# Side-chain edits in a minibinder against the Rho-GAP domain of gacM

The binder covered a largely helical surface on the Rho-GAP domain of gacM, a Rho GTPase-activating protein from *Dictyostelium discoideum*. Aromatic and aliphatic side chains lay there among a few charged ones, bordered by a short loop and the domain's N-terminal segment.

Target sequence: QPINPNTEFGSSILNKFSKYLLNKGFNTEGIFKPHPELDNEIQNVKKNLIKDLSIGDMEQASLSTLTQNPLVIGEIMKQYLALLPEPLFSYQLYDSFLLTHSILSPTDRIWAYRFLLLYLPVGFRGAIKSVLGLLSRVHQCSESSKMNSESLAKIFSPVFLRPAEDMYYMKSDQSTLEEIVKLWIEEFDMIS

Starting binder, 81 residues: MTLKELEEKHPDLPENKELKEAHNRVVASYKAAYRYWEEITSPAEEPSEEDLRELQRLADEAFDAFAEWARLHREAVRKAQ

A model of the two together, with the target as the first chain:
Amino acid sequence: QPINPNTEFGSSILNKFSKYLLNKGFNTEGIFKPHPELDNEIQNVKKNLIKDLSIGDMEQASLSTLTQNPLVIGEIMKQYLALLPEPLFSYQLYDSFLLTHSILSPTDRIWAYRFLLLYLPVGFRGAIKSVLGLLSRVHQCSESSKMNSESLAKIFSPVFLRPAEDMYYMKSDQSTLEEIVKLWIEEFDMIS
Amino acid sequence: MTLKELEEKHPDLPENKELKEAHNRVVASYKAAYRYWEEITSPAEEPSEEDLRELQRLADEAFDAFAEWARLHREAVRKAQ
């Protein structure tokens, strides 16, 4: 798998979600939690966003004209990520990410994380930076957001780390996968 | 099962020493590849084809070290059961 040193590539819409929430939402109480009272607004914003995307003008799509409520964008981002066909840490590297959990030295673990981020295909790396950059910020503002790294990892671990169906992998349990993602959230400033 | 857990439960397994050595090779090779990437991307100029080939070699070497460590880890866990 060829290494691409360009670290700025990523999905245009994912970058828009992240940019919106880094400006407004990262410190909002309850970001990424369920908000059933917002379901109608969420559906309306999704419909209008899909319409904007179908005309092919990603640069003109503006989330702030669709809603001023970051909780709505947070939910839409979660739903978008859940539809991705492959976890952001990839199927190929699943065992690699799992084995970083056995590295005892935090300093050594950071170097392993940095390499894995570099080794991932450029599209994965860009998406990871967009999502983890945001989640790290939300975690750092947990007094306001009420969302710490543990809570974020429970919500987002399947977005990052899950096995492919019918593939042979090292044995693990869900709490281990969540702990790996938790550490990536906590340490992302050091990793990137 | 982590290396720490394996060492705690099975301190006398010969594979623990080999596994620790393989782990150290993984870490060293990850560091080498990442530091080289930083070196070739810190100038404003695009990396040359030669730079990219060397990065690829270091990355492949790191992945090979990881694959060997993963093999040893899986075998050690199997024997501990």

Binder helix 2 ran across target Asp108, Trp111 and Phe115, while helix 3 stretched from target Ile3 past Tyr119 to Leu99. Below, residues numbered above 81 belong to the target, and lower numbers belong to the binder unless marked otherwise. Each mutant was made from, and compared with, the best design so far, called the incumbent. All structures and outcomes were predictions, untested by experiment.

## W37Y, F63I and W69F

The first mutant changed three aromatic residues. Trp37 in helix 2 had touched target Pro5, Thr7 and Leu118 and hydrogen-bonded to the proline's backbone. In helix 3, Phe63 had rested against Leu93 and Tyr119, and Trp69 against Leu99 and Ser102.

The calculation strongly favored this mutant, which became the incumbent. Tyr37 retained Leu118, Ile63 lay against Phe115 and Tyr119, and Phe69 kept Ser102. Lys4 lost Leu104, while His23 gained both contact with it and a hydrogen bond to its backbone. Smaller side chains may have let the helices settle better, although no single edit could be credited.

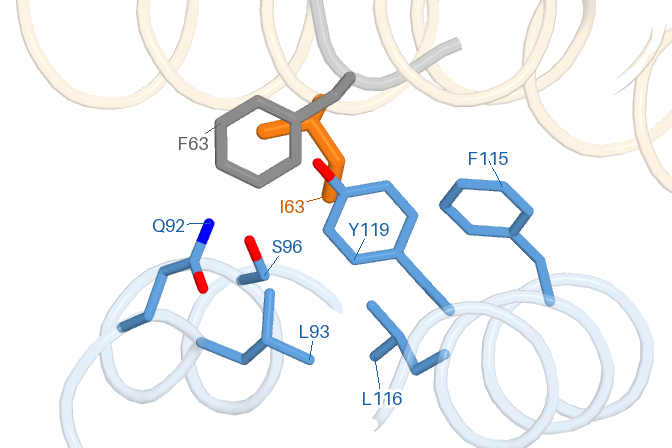
F63I near target Leu93, Phe115 and Tyr119, with the old side chain gray, the new one orange and target residues blue. Here and below, any dashes link polar atoms that lie close in one sampled model; a bond that most other predictions lack is treated as absent in the text.

## H23Y, D60M and F66N

His23 in helix 2 lay against the loop residues Ile103 and Leu104. In helix 3, Asp60 hydrogen-bonded to Tyr119, and Phe66 covered Ser96 and Leu99.

Replacing all three was disfavored. Tyr23 preserved the hydrogen bond to the Leu104 backbone, Met60 only grazed Tyr119, and Asn66 hydrogen-bonded to Ser96 but left Leu99. The new polar contact perhaps failed to repay the lost nonpolar packing and the bond to Tyr119.

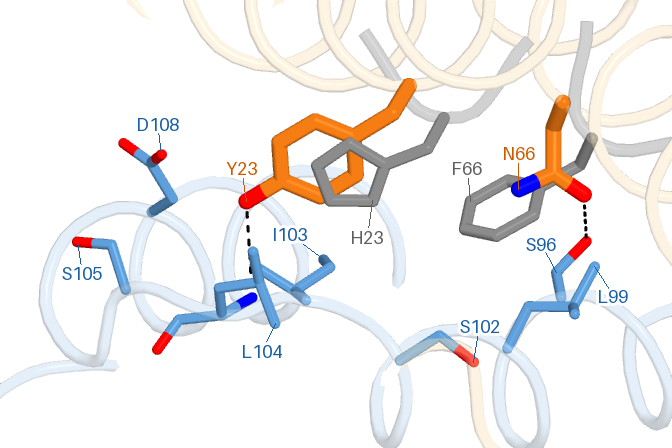
H23Y and F66N beside target Ser96, Leu99, Ile103 and Leu104.

## D60F

Asp60, the hydrogen-bonding partner of Tyr119, was next changed alone, to phenylalanine. The calculation disfavored the edit. Phe60 found no stable contact, and Ala59 lost its hold on Tyr119. As methionine had suggested, this position seemed better served by an acceptor for the tyrosine hydroxyl than by hydrophobic bulk.

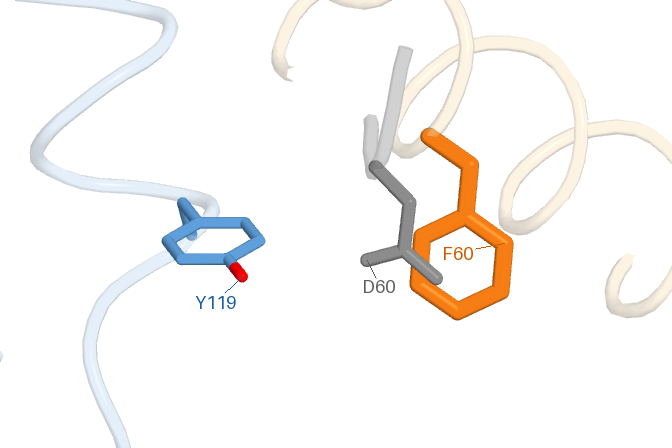
D60F and target Tyr119.

## H23W, A59F and R74F

Large aromatics replaced His23 at the target loop, Ala59 against Phe115 and Tyr119, and Arg74, which formed a salt bridge from helix 3 to Asp95.

This mutant was strongly disfavored. It could not be placed reliably on the target, so its contacts offered no explanation. Crowding at the closely packed position 59 was one possibility, alongside disturbance at the loop and loss of the charge pair.

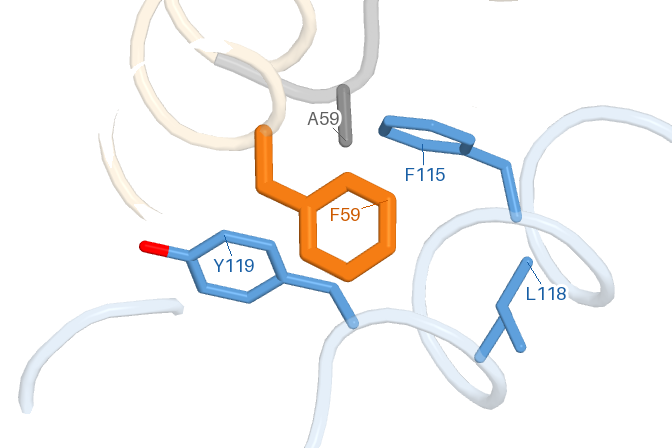
A59F near target Phe115, Leu118 and Tyr119.

## V27R

Val27 in helix 2, which rested against Asp108, became arginine. The result was disfavored by the calculation. Arg27 did form a salt bridge with Asp108, and Thr2 and Phe69 reached Ile103, but His23 lost its bond to the Leu104 backbone and Phe66 left Ser96. Accommodating the long side chain may have cost more than the charge pair returned.

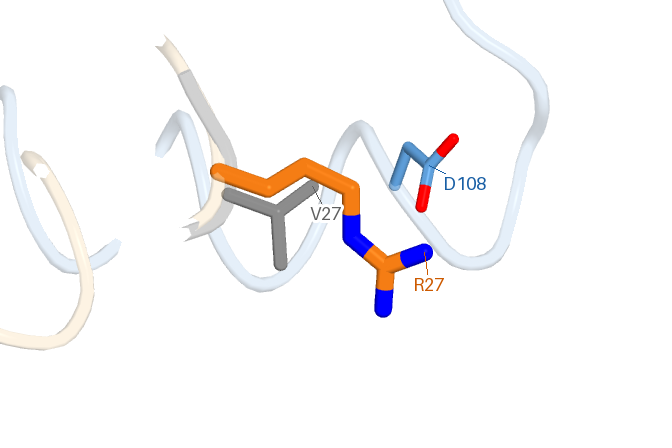
V27R beside target Asp108, with the old binder laid onto the new pose.

## E7M

Methionine replaced Glu7, a helix 1 residue with no persistent target contact. The calculation favored this edit, and it was carried forward.

Met7 also stayed clear of the target. Nearby, however, Thr2 met Ser102 and the Leu3 backbone hydrogen-bonded to it. Tyr30 gained contact with Asp108, while Lys31 left Trp111 and Phe66 left Leu99. The effect was presumably indirect, perhaps through the seating of helix 1.

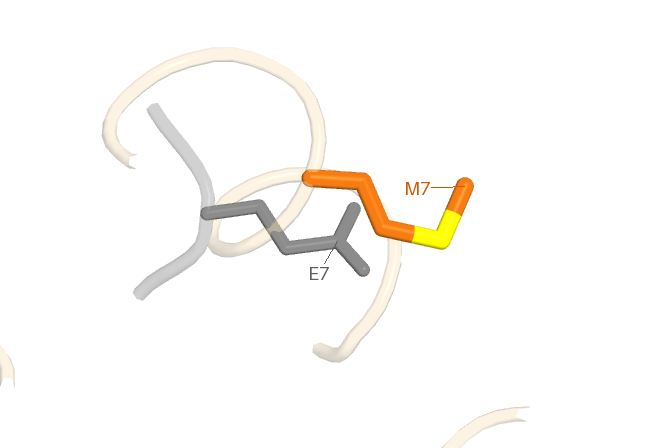
E7M, with no target residue close enough to be drawn.

## L55M

Leu55 in helix 3 touched target Ile3 and was exchanged for methionine. The calculation was essentially indifferent, so the incumbent stayed. Met55 merely brushed Leu118, and Leu52 and Ala59 lost target Pro5 and Ile3, respectively. These nonpolar contacts with the N-terminal segment apparently counted for little.

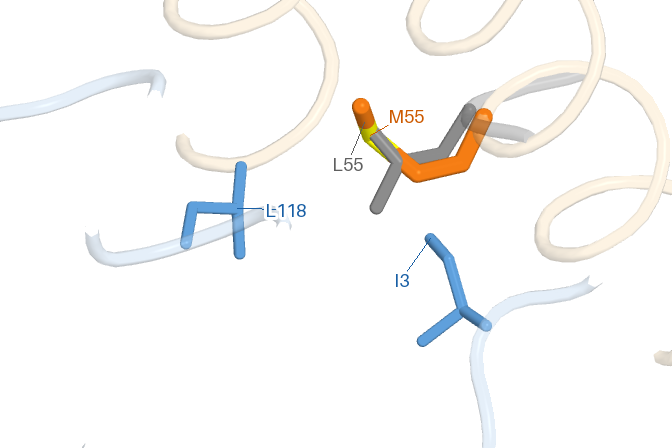
L55M with target Ile3 and Leu118.

## K4E, V27I and A59G

Before these edits, Lys4 in helix 1 skimmed Leu104, Val27 touched Asp108, and Ala59 nestled among target Ile3, Phe115 and Tyr119.

The combination was disfavored. Glu4 remained peripheral and Ile27 added Ile103, but Gly59 scarcely reached the alanine's partners. Thr2 and Leu3 lost Ser102, and Tyr30 lost a hydrogen bond to the Asp108 backbone. Glycine removes a packing methyl group and tends to destabilize helices, making it a plausible cause, though it was not tested alone.

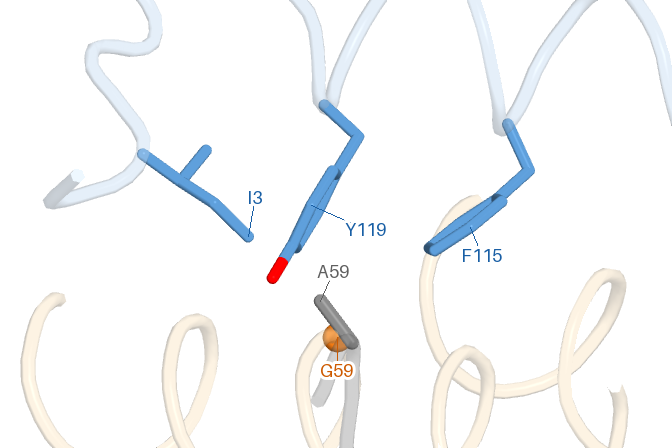
A59G among target Ile3, Phe115 and Tyr119.

## Y34S

Tyr34 in helix 2, which spanned Trp111, Arg114 and Leu118, was shortened to serine. This single edit was strongly disfavored by the calculation.

Ser34 reached only Trp111. Helix 3 contacts suffered too, including the bond from Asp60 to Tyr119, and a new salt bridge from Glu38 to Arg114 did not compensate. The broad tyrosine ring probably acted as an anchor that also held more distant contacts in register.

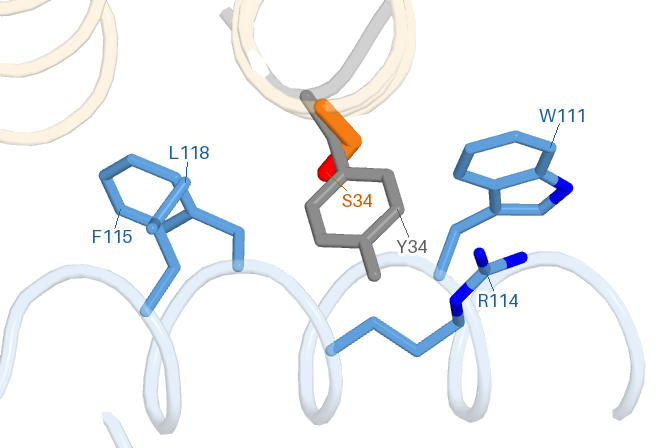
Y34S facing target Trp111, Arg114 and Leu118.

## H23I, A33L and Q56T

His23 hydrogen-bonded to the Leu104 backbone, and Ala33 in helix 2 sat against Phe115. Gln56 in helix 3 lay along target Pro2 and Ile3, bonding to the latter's backbone.

The calculation strongly disfavored editing them together and gave no dependable binding arrangement. Isoleucine cannot supply histidine's hydrogen bond, threonine has less reach than glutamine, and leucine might crowd Phe115, but these explanations remained conjecture.

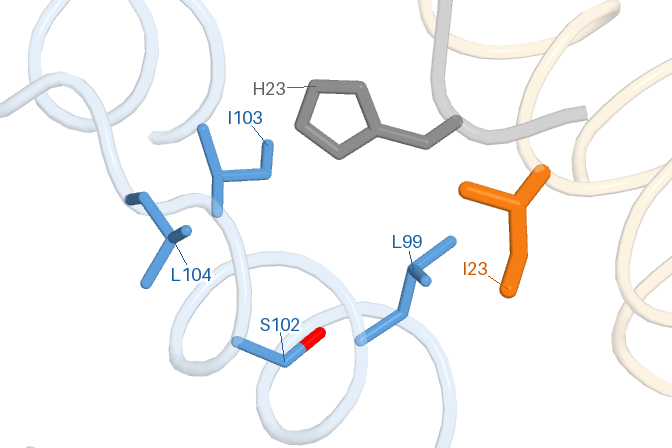
H23I near target Ser102, Ile103 and Leu104.

## H23Y, V27H and Q56M

His23 and Gln56, both bonded to the target backbone, were changed again, now with Val27 beside Asp108. This mutant was strongly disfavored.

His27 hydrogen-bonded to Asp108 and touched Ile103, but Tyr23 kept only Ile103 and Met56 had no lasting partner. Leu3 and Lys20 also parted from Leu104. Losing backbone hydrogen bonds at two separate parts of the site likely outweighed the gain at position 27.

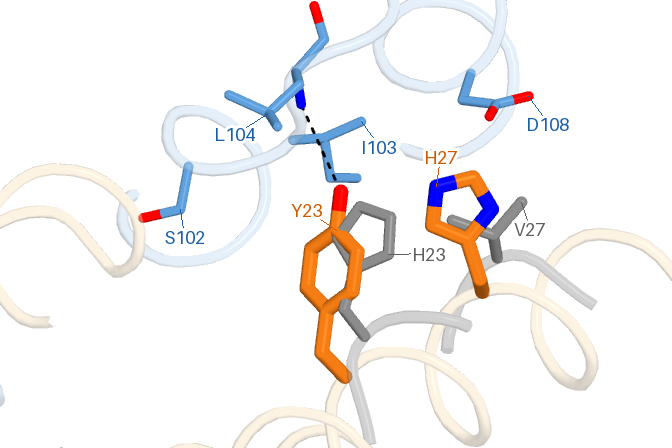
H23Y and V27H beside target Ile103, Leu104 and Asp108.

## A70G

Ala70 in helix 3, in only glancing contact with Leu99, became glycine. The mutant was favored by the calculation and became the incumbent.

Gly70 was equally marginal to the interface, but Phe66 regained Leu99, Lys31 regained Trp111 and Thr2 reached His101, while Ala59 lost target Ile3. Removing the methyl group may have let neighboring side chains fit better. Unlike Ala59, this alanine had little packing of its own to lose.

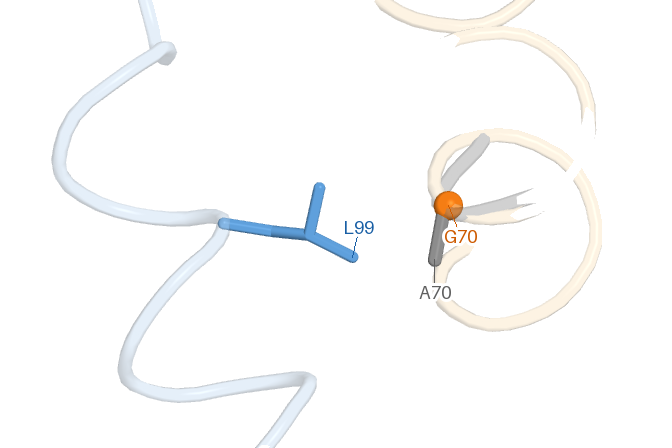
A70G and target Leu99.

## K31G, I63M and R74G

Lys31 in helix 2 paired with Asp108 and leaned on Trp111. Ile63 contacted Phe115 and Tyr119, whereas Arg74 by now only grazed Asp95 and Met170.

The calculation strongly disfavored the three edits. Met63 kept both aromatic partners, but neither glycine engaged the target, and Tyr34 lost Leu118. Removal of the lysine's salt bridge and packing was a likely contributor, although the added glycines could also have loosened the helices.

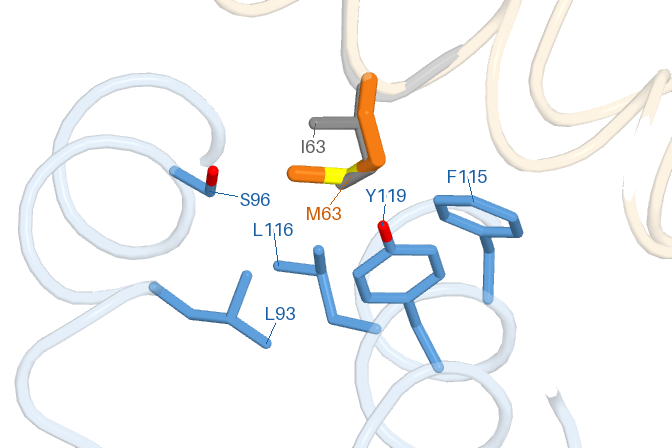
I63M near target Leu93, Phe115 and Tyr119.

## H23F, Y34D and H73L

These edits replaced His23 at the loop, Tyr34 over Trp111, Arg114 and Leu118, and His73 in helix 3, which touched Leu99 and hydrogen-bonded to Ser102.

The mutant was strongly disfavored, and its position on the target was too uncertain for contacts to be assigned. The result was consistent with Y34S, which removed the same ring, although losing either histidine's hydrogen bond may have contributed.

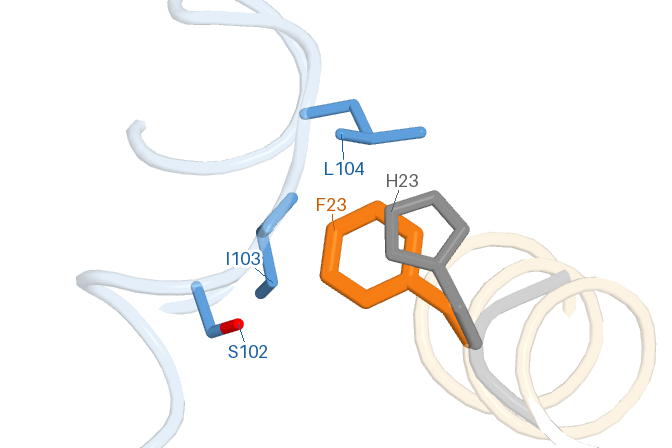
H23F near target Ser102, Ile103 and Leu104, with the mutant laid onto the earlier design's pose.

## F69V

Phe69 in helix 3, lying against Leu99 and Ser102, was reduced to valine. The calculation strongly disfavored the change.

Val69 retained only Leu99. Thr2 lost His101 and Ser102, and the Leu3 backbone lost its bond to Ser102. Tryptophan and phenylalanine had both reached that serine, so valine was probably too short, whereas a phenyl ring may have been well sized to support the binder's N-terminus there.

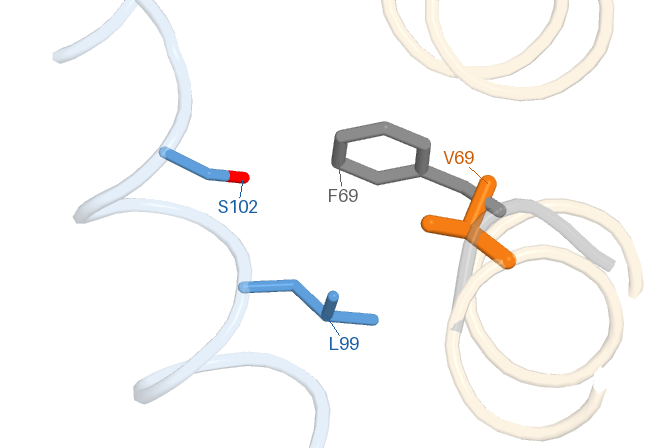
F69V beside target Leu99 and Ser102.

## E7M, W37Y, F63I, W69F and A70G together

The best design overall carried these five edits. It was strongly favored over the start, and its interface was predicted with confidence.

Final binder: MTLKELMEKHPDLPENKELKEAHNRVVASYKAAYRYYEEITSPAEEPSEEDLRELQRLADEAIDAFAEFGRLHREAVRKAQ

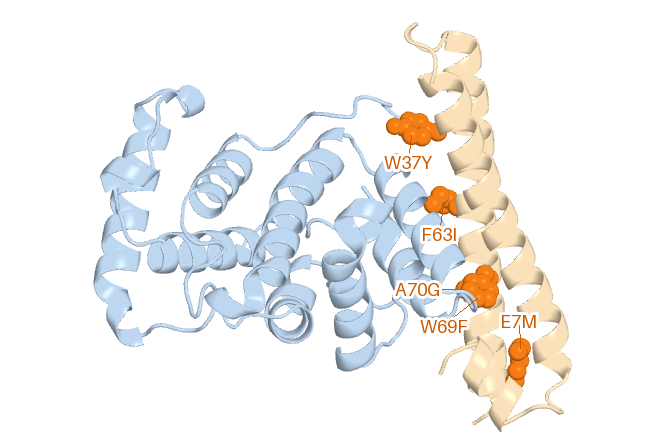
The final complex, with the target pale blue, the binder pale orange and side chains that differ from the start as orange spheres.

On this target, the predictions favored tyrosine at binder position 34 across Trp111, Arg114 and Leu118, phenylalanine at 69 against Leu99 and Ser102, and aspartate at 60 to hydrogen-bond with Tyr119. Single edits supported each of these, as well as methionine at 7 and glycine at 70, which seemed to act indirectly.

Combined edits pointed less firmly to His23 and Gln56 as partners for the target backbone, Lys31 opposite Asp108, alanine at 59 and nonpolar packing at 63 and 66. The predictions argued against small replacements for the rings at 34 and 69, hydrophobic residues at 60 and arginine at 27. More generally, they disfavored mutants that gained a salt bridge or hydrogen bond while giving up existing ring packing or bonds to the target backbone.